Nanobody design against an Aeromonadales DUF3630 domain-containing protein

Target sequence: MTMTPLKSQPPLTLDRFPDWANELAQALELTVLEREQGADYHQWLVDFEGSRLLLCFQHYADCAWLQPMSGQDEDVAAWLTAQWNRR

Starting nanobody (VHH) sequence: EVQLVESGGGVVQPGGSLRLSCAASGFTVSSYGMAWYRQAAGIERELIASITIKGAGLYVDSVKGRFTISRDNSENTMYLQMNSLRAEDTGLYYCARLDSETYSWAYWGQGTLVTVSS

A model of the two together, with the target as the first chain:
Amino acid sequence: MTMTPLKSQPPLTLDRFPDWANELAQALELTVLEREQGADYHQWLVDFEGSRLLLCFQHYADCAWLQPMSGQDEDVAAWLTAQWNRR
Amino acid sequence: EVQLVESGGGVVQPGGSLRLSCAASGFTVSSYGMAWYRQAAGIERELIASITIKGAGLYVDSVKGRFTISRDNSENTMYLQMNSLRAEDTGLYYCARLDSETYSWAYWGQGTLVTVSS
Repeated sequence: MTMTPLKSQPPLTLDRFPDWANELAQALELTVLEREQGADYHQWLVDFEGSRLLLCFQHYADCAWLQPMSGQDEDVAAWLTAQWNRR
Repeated sequence: EVQLVESGGGVVQPGGSLRLSCAASGFTVSSYGMAWYRQAAGIERELIASITIKGAGLYVDSVKGRFTISRDNSENTMYLQMNSLRAEDTGLYYCARLDSETYSWAYWGQGTLVTVSS
């Protein structure tokens, strides 16, 4: 994983992710478009002012991150991550 | 070699304006996300504005409406126009470039000092 992790306190789990992710989406003013969950991951499609990103959690990585849908949205992902992590 | 050189800082009165410049070398400013950070004494650097590859400006609430980030690709330079300056804007201002391999702000200039005082 090459993206900076999103901070969580206490540490994230698969079961805690949805409530945590809703709080994150509210704080960053993201619109949640779709939610996908597997046995050991979450992937939520979100929108920030027209930029589409995936809010991801992977159990084995024990972290969450914002994955841009396009290489040209990497800076948006970095901006949002910095805003969240400074909280 | 990637280099960023900030300039344009100085002493201004509250309500005044300054334009900061970030001259880039070793890369093209339009090819990367770029940002301005500021650091007040005794505090960690604060991300305050970013210009995306697509040219959109992003701002924290404390500067939104007062600061404008821009770039001039022919001069390979990023700018921060700061209007309606306040005492709390005092600090060392750094420009930064996104590292596309780590997706983090990894390249920095030396900073330029802005002092807002009467």

The target is a DUF3630 domain-containing protein from Aeromonadales, possibly a single domain of it. The site centres on a helix carrying Glu74, Asp75, Trp79 and Arg86, with Phe48 on a nearby strand and loops that include the N-terminus. Residues are numbered sequentially along each chain, without an antibody numbering scheme.

In the starting design, binder Leu47, Ser50, Leu58 and Val60 gather around target Trp79, and Leu58 also meets target Phe48. Binder Thr52 rests against target Asp75, which takes a hydrogen bond from the backbone of binder Ile53. Salt bridges join binder Lys54 to target Asp73 and binder Glu46 to target Arg86. From the binder's CDR3, Leu98 contacts target Glu74 and Asp75, and Tyr103 contacts target Met3 and Glu74.

All structures and binding outcomes here come from predictions of the interface, and none has been checked by experiment. Each step is made on the running best and compared with it.

The first step is A56K in CDR2, and computed binding goes up. Binder Ala56 has no lasting contact with the target, whereas lysine reaches target Glu49 and forms a salt bridge. A long, positively charged side chain suits this acidic neighbour, and the new pairing probably accounts for the gain. A56K is carried forward in the running best.

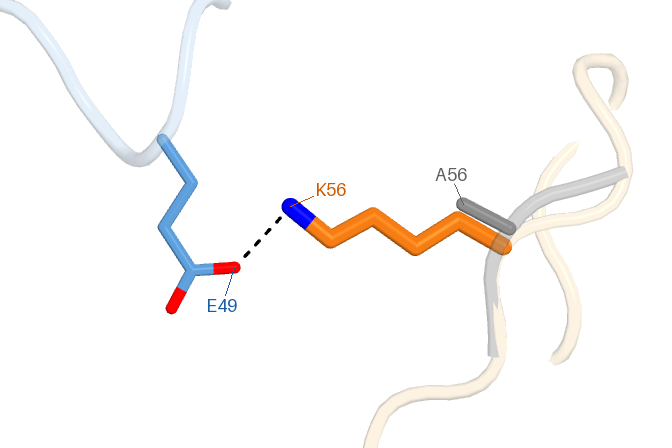
A56K beside target Glu49, with the old side chain in gray, the new one in orange and the target residue in blue. The close-ups each come from a single predicted structure, whose polar contacts are dashed; the text goes by what most predictions agree on, which may be fewer bonds.

S50F, also in CDR2, is predicted to impair binding severely. Binder Ser50 sits against target Trp79, and with phenylalanine in its place the nanobody has no reliable position on the target. An aromatic ring can be a good partner for tryptophan, but the space that serine fills is probably too small for one.

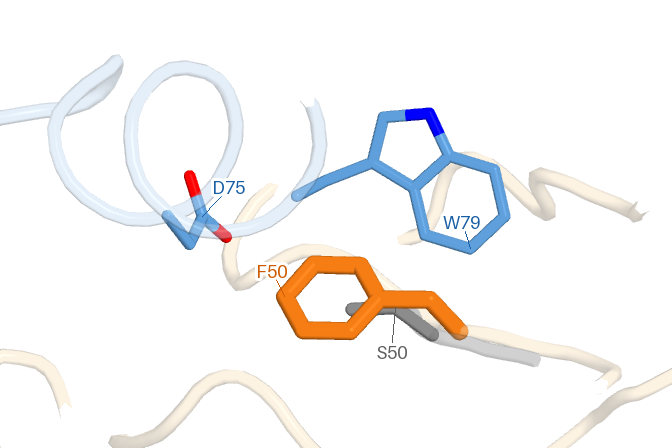
S50F with target Asp75 and Trp79.

With S50W, the design is predicted to bind far more weakly. The serine's contact with target Trp79 again gives way to an uncertain binding mode. Both large rings fit the idea of crowding, although neither shows whether the serine hydroxyl itself matters. Binder Ser50 stays.

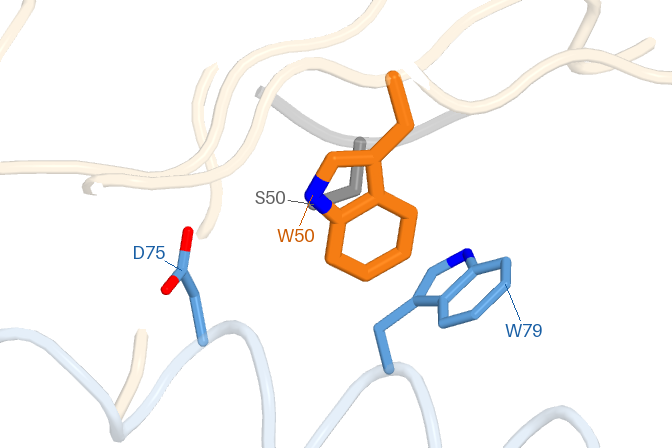
S50W near target Asp75 and Trp79.

The next change is G33H in CDR1, and computed binding drops sharply. Binder Gly33 only grazes target Asp75, and the histidine variant cannot be placed with confidence. A glycine with little contact can still matter, perhaps by leaving room for the target helix or by allowing a backbone shape that other residues resist.

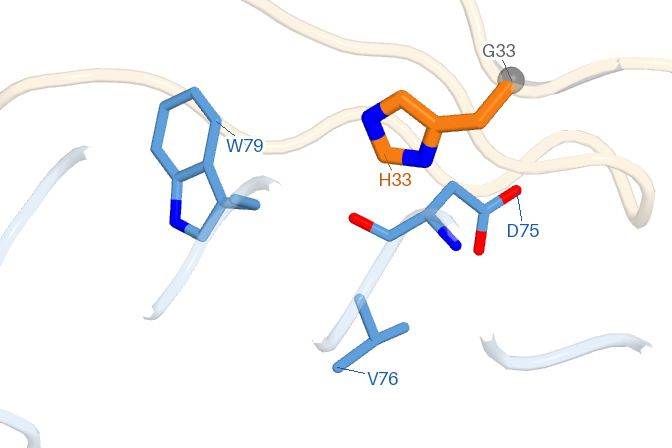
G33H laid onto the earlier design's pose, with target Asp75, Val76 and Trp79.

L58I in CDR2 lowers computed binding. Binder Leu58 lies against target Phe48 and Trp79, and isoleucine keeps the same partners, so the contacts alone do not explain the loss. Moving the branch closer to the backbone may give a poorer fit against these rings, even at the same size and similar hydrophobicity.

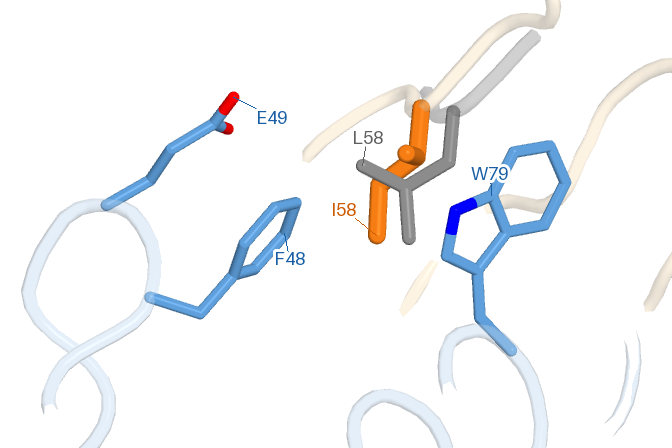
L58I with target Phe48, Glu49 and Trp79.

In CDR3, T102N leaves computed binding about where it was. Threonine and asparagine both make only glancing contact with target Thr2 and Met3. Exchanging one small polar residue for another seems to matter little at this edge of the site, and the running best keeps Thr102.

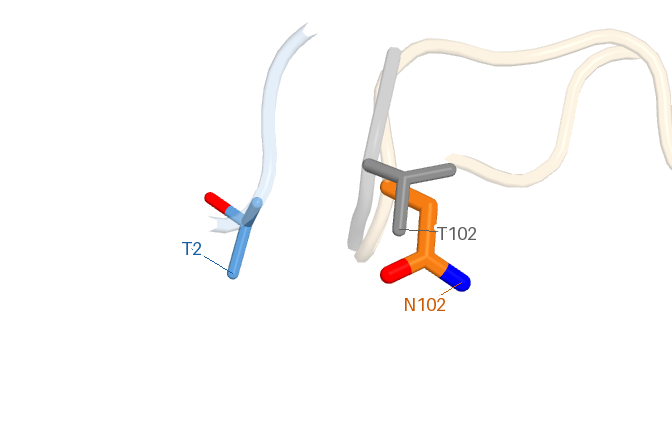
T102N beside target Thr2.

Back in CDR2, L58F is predicted to weaken binding greatly. Where leucine nestles against target Phe48 and Trp79, phenylalanine leaves the complex without a dependable arrangement. The side chain is still hydrophobic, so the likely difficulty is the size and flat shape of its ring.

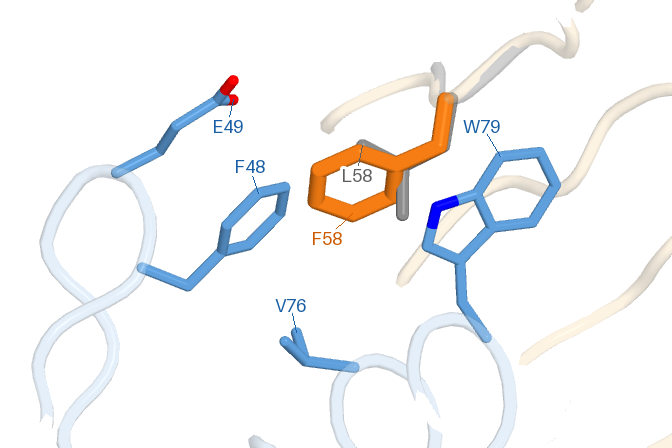
L58F among target Phe48, Glu49, Val76 and Trp79.

L58E sends computed binding far down. The leucine's nonpolar contact with target Phe48 and Trp79 is replaced by no convincing interface. A carboxylate would be costly to bury against these rings, and it might also be repelled by nearby target Glu49.

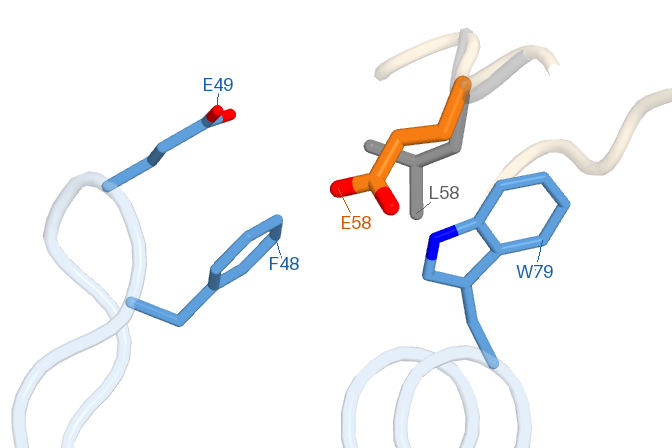
L58E superimposed on the earlier design's pose, with target Phe48, Glu49 and Trp79.

The CDR3 change S104Q makes no appreciable difference to predicted binding. Binder Ser104 has no persistent target contact, while the longer glutamine forms a hydrogen bond to target Thr4. Such a bond may only repay the cost of displacing water and restraining a flexible side chain. The change is not carried forward.

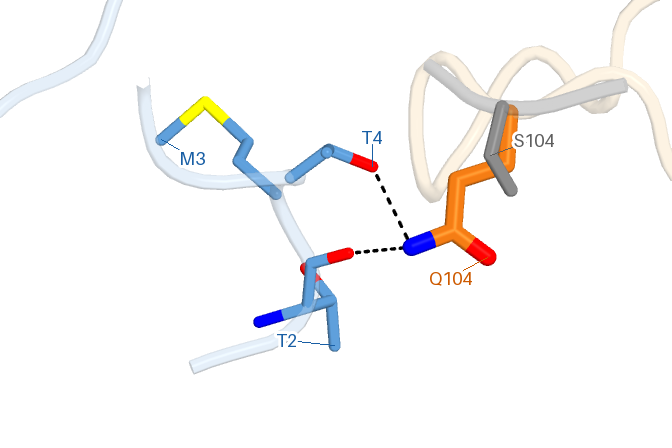
S104Q with target Thr2, Met3 and Thr4.

With T102S, computed binding holds roughly steady. Serine brushes target Thr2 and Met3, as threonine does, and also comes lightly against Thr4. Together with the asparagine result, this suggests that the methyl group of binder Thr102 contributes little. The running best is unchanged.

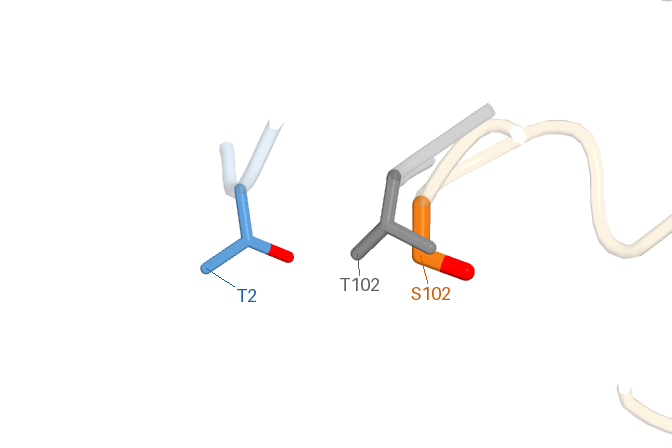
T102S beside target Thr2.

G33N in CDR1 is predicted to impair binding heavily. Glycine's faint contact with target Asp75 gives way to a complex with no trustworthy orientation. Asparagine is smaller than histidine and tolerates some glycine-like backbone shapes, so the result strengthens the inference that there is little room for a side chain here.

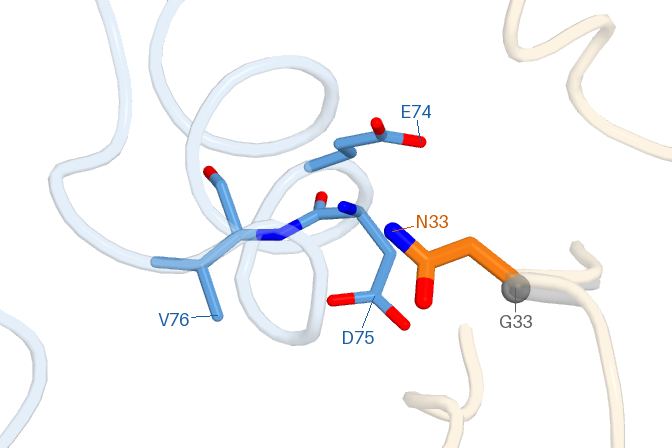
G33N laid onto the earlier design's pose, with target Glu74, Asp75 and Val76.

After T52A in CDR2, the design is predicted to bind much more weakly. Binder Thr52 presses against target Asp75, and the alanine variant finds no well-defined placement. Alanine lacks both the hydroxyl and the methyl branch of threonine. Either could support the fit against Asp75 or steady the loop so that the backbone of binder Ile53 can make its hydrogen bond.

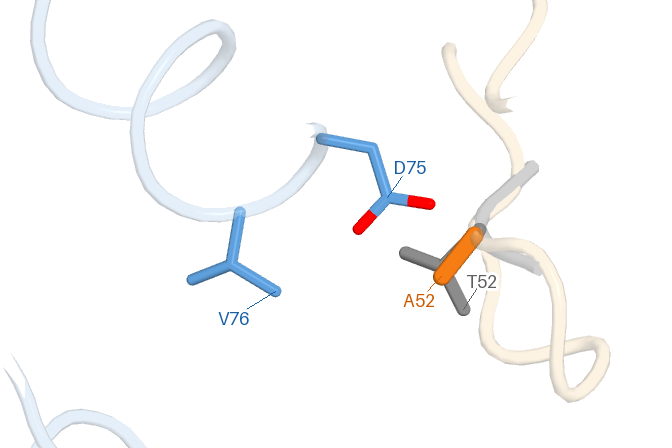
T52A superimposed on the earlier design's pose, with target Asp75 and Val76.

K56I brings a large fall in computed binding. Isoleucine cannot make the salt bridge from binder Lys56 to target Glu49, and the whole binding mode becomes uncertain. Loss of charge is probably only part of the cause, because the starting design forms an interface with alanine here. A branched hydrophobic residue may also sit badly beside the glutamate or strain CDR2. Lys56 is retained.

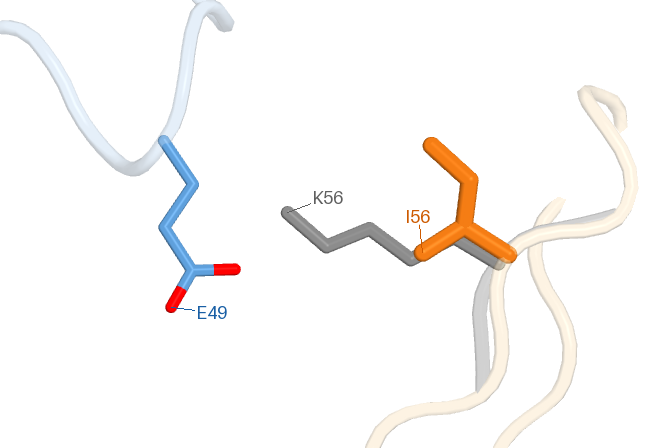
K56I beside target Glu49.

The step L58Y is predicted to leave binding far weaker. The leucine's fit against target Phe48 and Trp79 is lost, and no credible docking replaces it. Tyrosine probably meets the same shortage of space as phenylalanine. Leucine thus fares better at this binder position than its isomer, an acid or either aromatic residue.

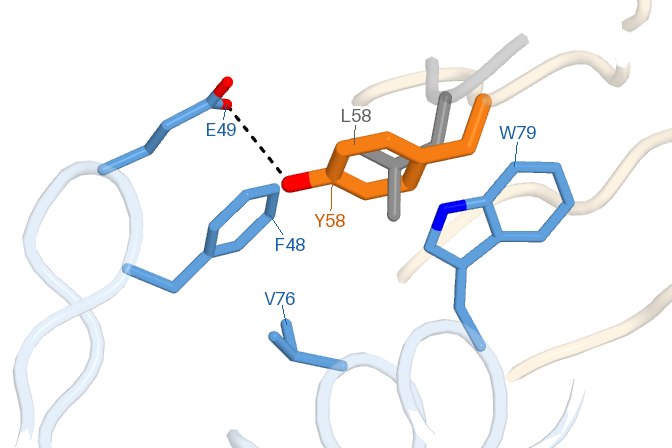
L58Y among target Phe48, Glu49, Val76 and Trp79.

One residue along in CDR2, Y59A makes computed binding go down. Tyrosine and alanine each only skim target Trp79, but elsewhere the salt bridge from binder Glu46 to target Arg86 disappears. Binder Tyr59 may therefore act indirectly, supporting the nanobody surface that faces the helix, and it stays in the running best.

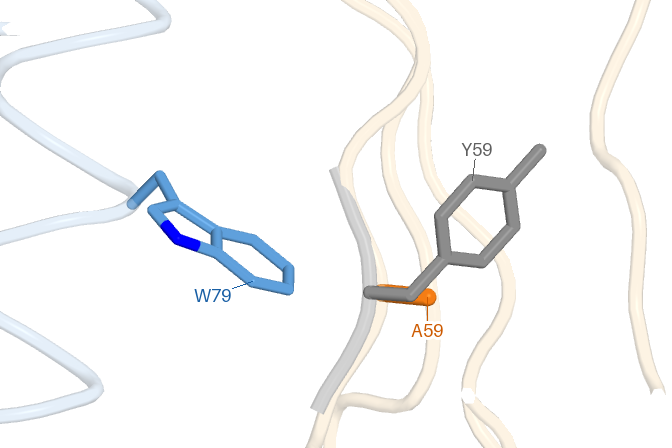
Y59A with target Trp79.

With W105F in CDR3, the design is predicted to bind more tightly. Binder Trp105 makes only marginal contact with target Ala78, whereas phenylalanine settles against it. Binder Ile53 also gains a contact with target Gln72. The smaller ring plausibly fits better over the alanine's methyl group and lets the nanobody seat more closely. W105F joins A56K in the running best.

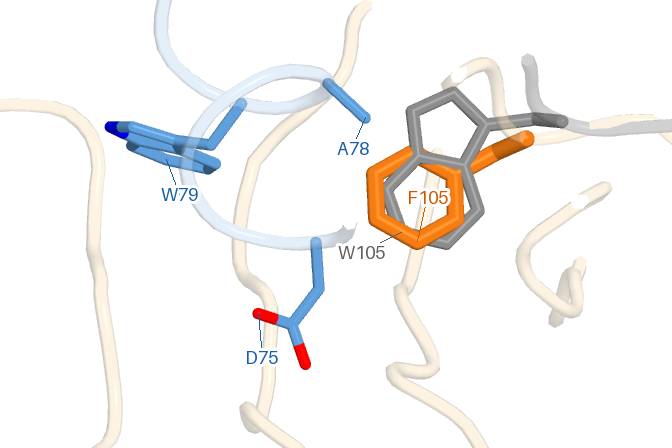
W105F with target Asp75, Ala78 and Trp79.

S100Y, in the same loop, is predicted to impair binding. Binder Ser100 hydrogen-bonds to target Glu74, and tyrosine leans against that residue without the bond. Binder Glu46 also loses its packing against target Arg86. A short hydroxyl donor appears to suit the carboxylate better than a bulky ring does, so Ser100 is kept.

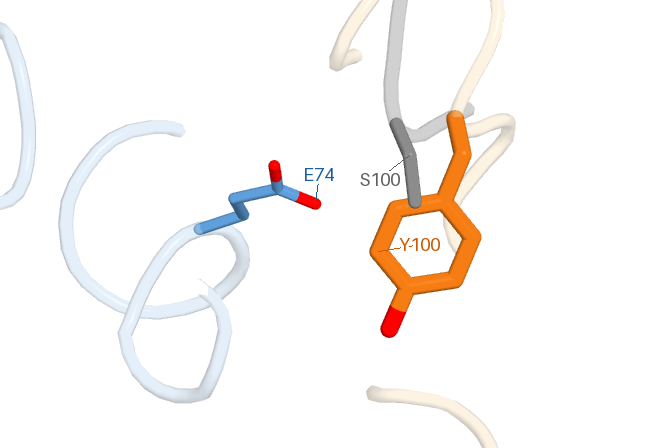
S100Y beside target Glu74.

L98V in CDR3 raises computed binding. Binder Leu98 contacts target Glu74 and Asp75, while valine keeps only Glu74, so the contacts offer no direct explanation for the gain. The shorter side chain may ease crowding against the helix or put less nonpolar surface over the charged Asp75. The running best now carries A56K, L98V and W105F.

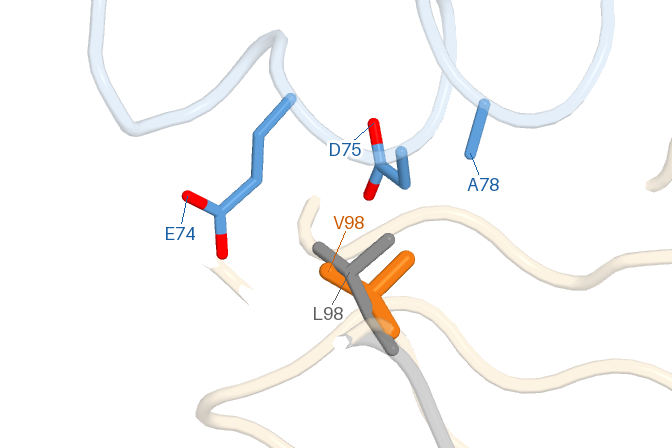
L98V with target Glu74, Asp75 and Ala78.

With S100D, computed binding goes down steeply. The serine's hydrogen bond to target Glu74 is lost, aspartate finds no stable partner, and the nanobody shifts on the target. The salt bridges from binder Glu46 to target Arg86 and from binder Lys54 to target Asp73 break, and binder Ile53 leaves target Gln72. In the new position, binder Lys56 meets target Val76 and binder Lys64 pairs with target Glu29, but binder Asp61 also lies near that like charge. Repulsion between the new aspartate and target Glu74 is a likely trigger, and the change is dropped.

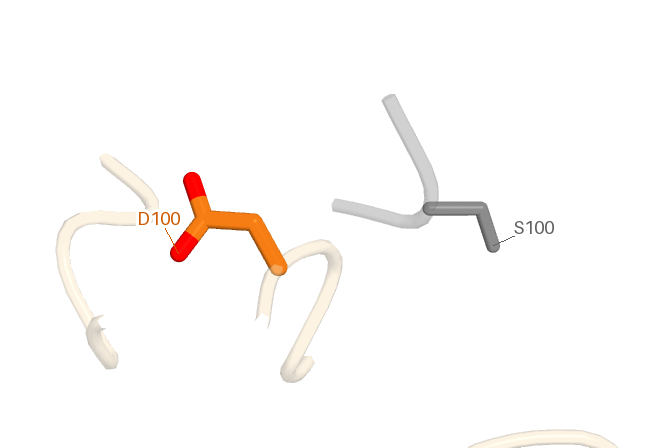
S100D with the old binder laid onto the new pose, where no target residue is close enough to be drawn.

The best design overall combines A56K, L98V and W105F. It is predicted to bind far more tightly than the starting nanobody, and its interface is modelled with confidence.

Final nanobody sequence: EVQLVESGGGVVQPGGSLRLSCAASGFTVSSYGMAWYRQAAGIERELIASITIKGKGLYVDSVKGRFTISRDNSENTMYLQMNSLRAEDTGLYYCARVDSETYSFAYWGQGTLVTVSS

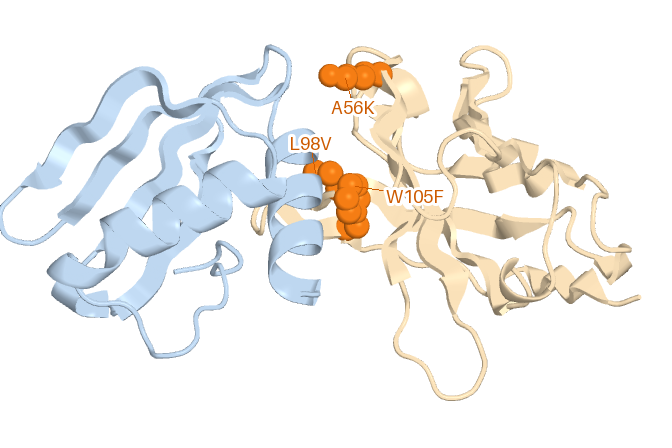
The whole final complex, with the target in pale blue, the binder in pale orange and the side chains changed by A56K, L98V and W105F as orange spheres.

In this complex, CDR3 also engages the target's N-terminus and a nearby strand. Hydrogen bonds involving the backbone link binder Glu101 to target Thr2 and binder Thr102 to target Thr4. Binder Tyr103 lies against target Met3, Gln67, Pro68 and Glu74 and hydrogen-bonds to Gln67. No step isolates the worth of these contacts, and binder Glu46, Leu47, Ile53, Lys54 and Val60 are likewise never varied.

The predictions favor a binder that fits closely around target Phe48 and Trp79 with side chains of modest size. On the binder, that means leucine at 58 and a small residue such as serine at 50, flanked by framework Leu47 and Val60. Near target Asp75 they favor binder Gly33 and Thr52. In CDR3 they favor trimmed hydrophobic residues, with valine at 98 against target Glu74 and phenylalanine at 105 against target Ala78.

For the charged parts of the site, the predictions favor complementary partners: binder Lys56 for target Glu49 and a small neutral donor, binder Ser100, for target Glu74, with the salt bridges to target Asp73 and Arg86 preserved. Binder positions 102 and 104 accept the polar changes tried without predicted benefit. The changes to avoid on the binder, by these predictions, are aromatic rings at 50, 58 or 100, acids at 58 or 100, isoleucine at 56 or 58, histidine or asparagine at 33, and cutting Thr52 or Tyr59 back to alanine.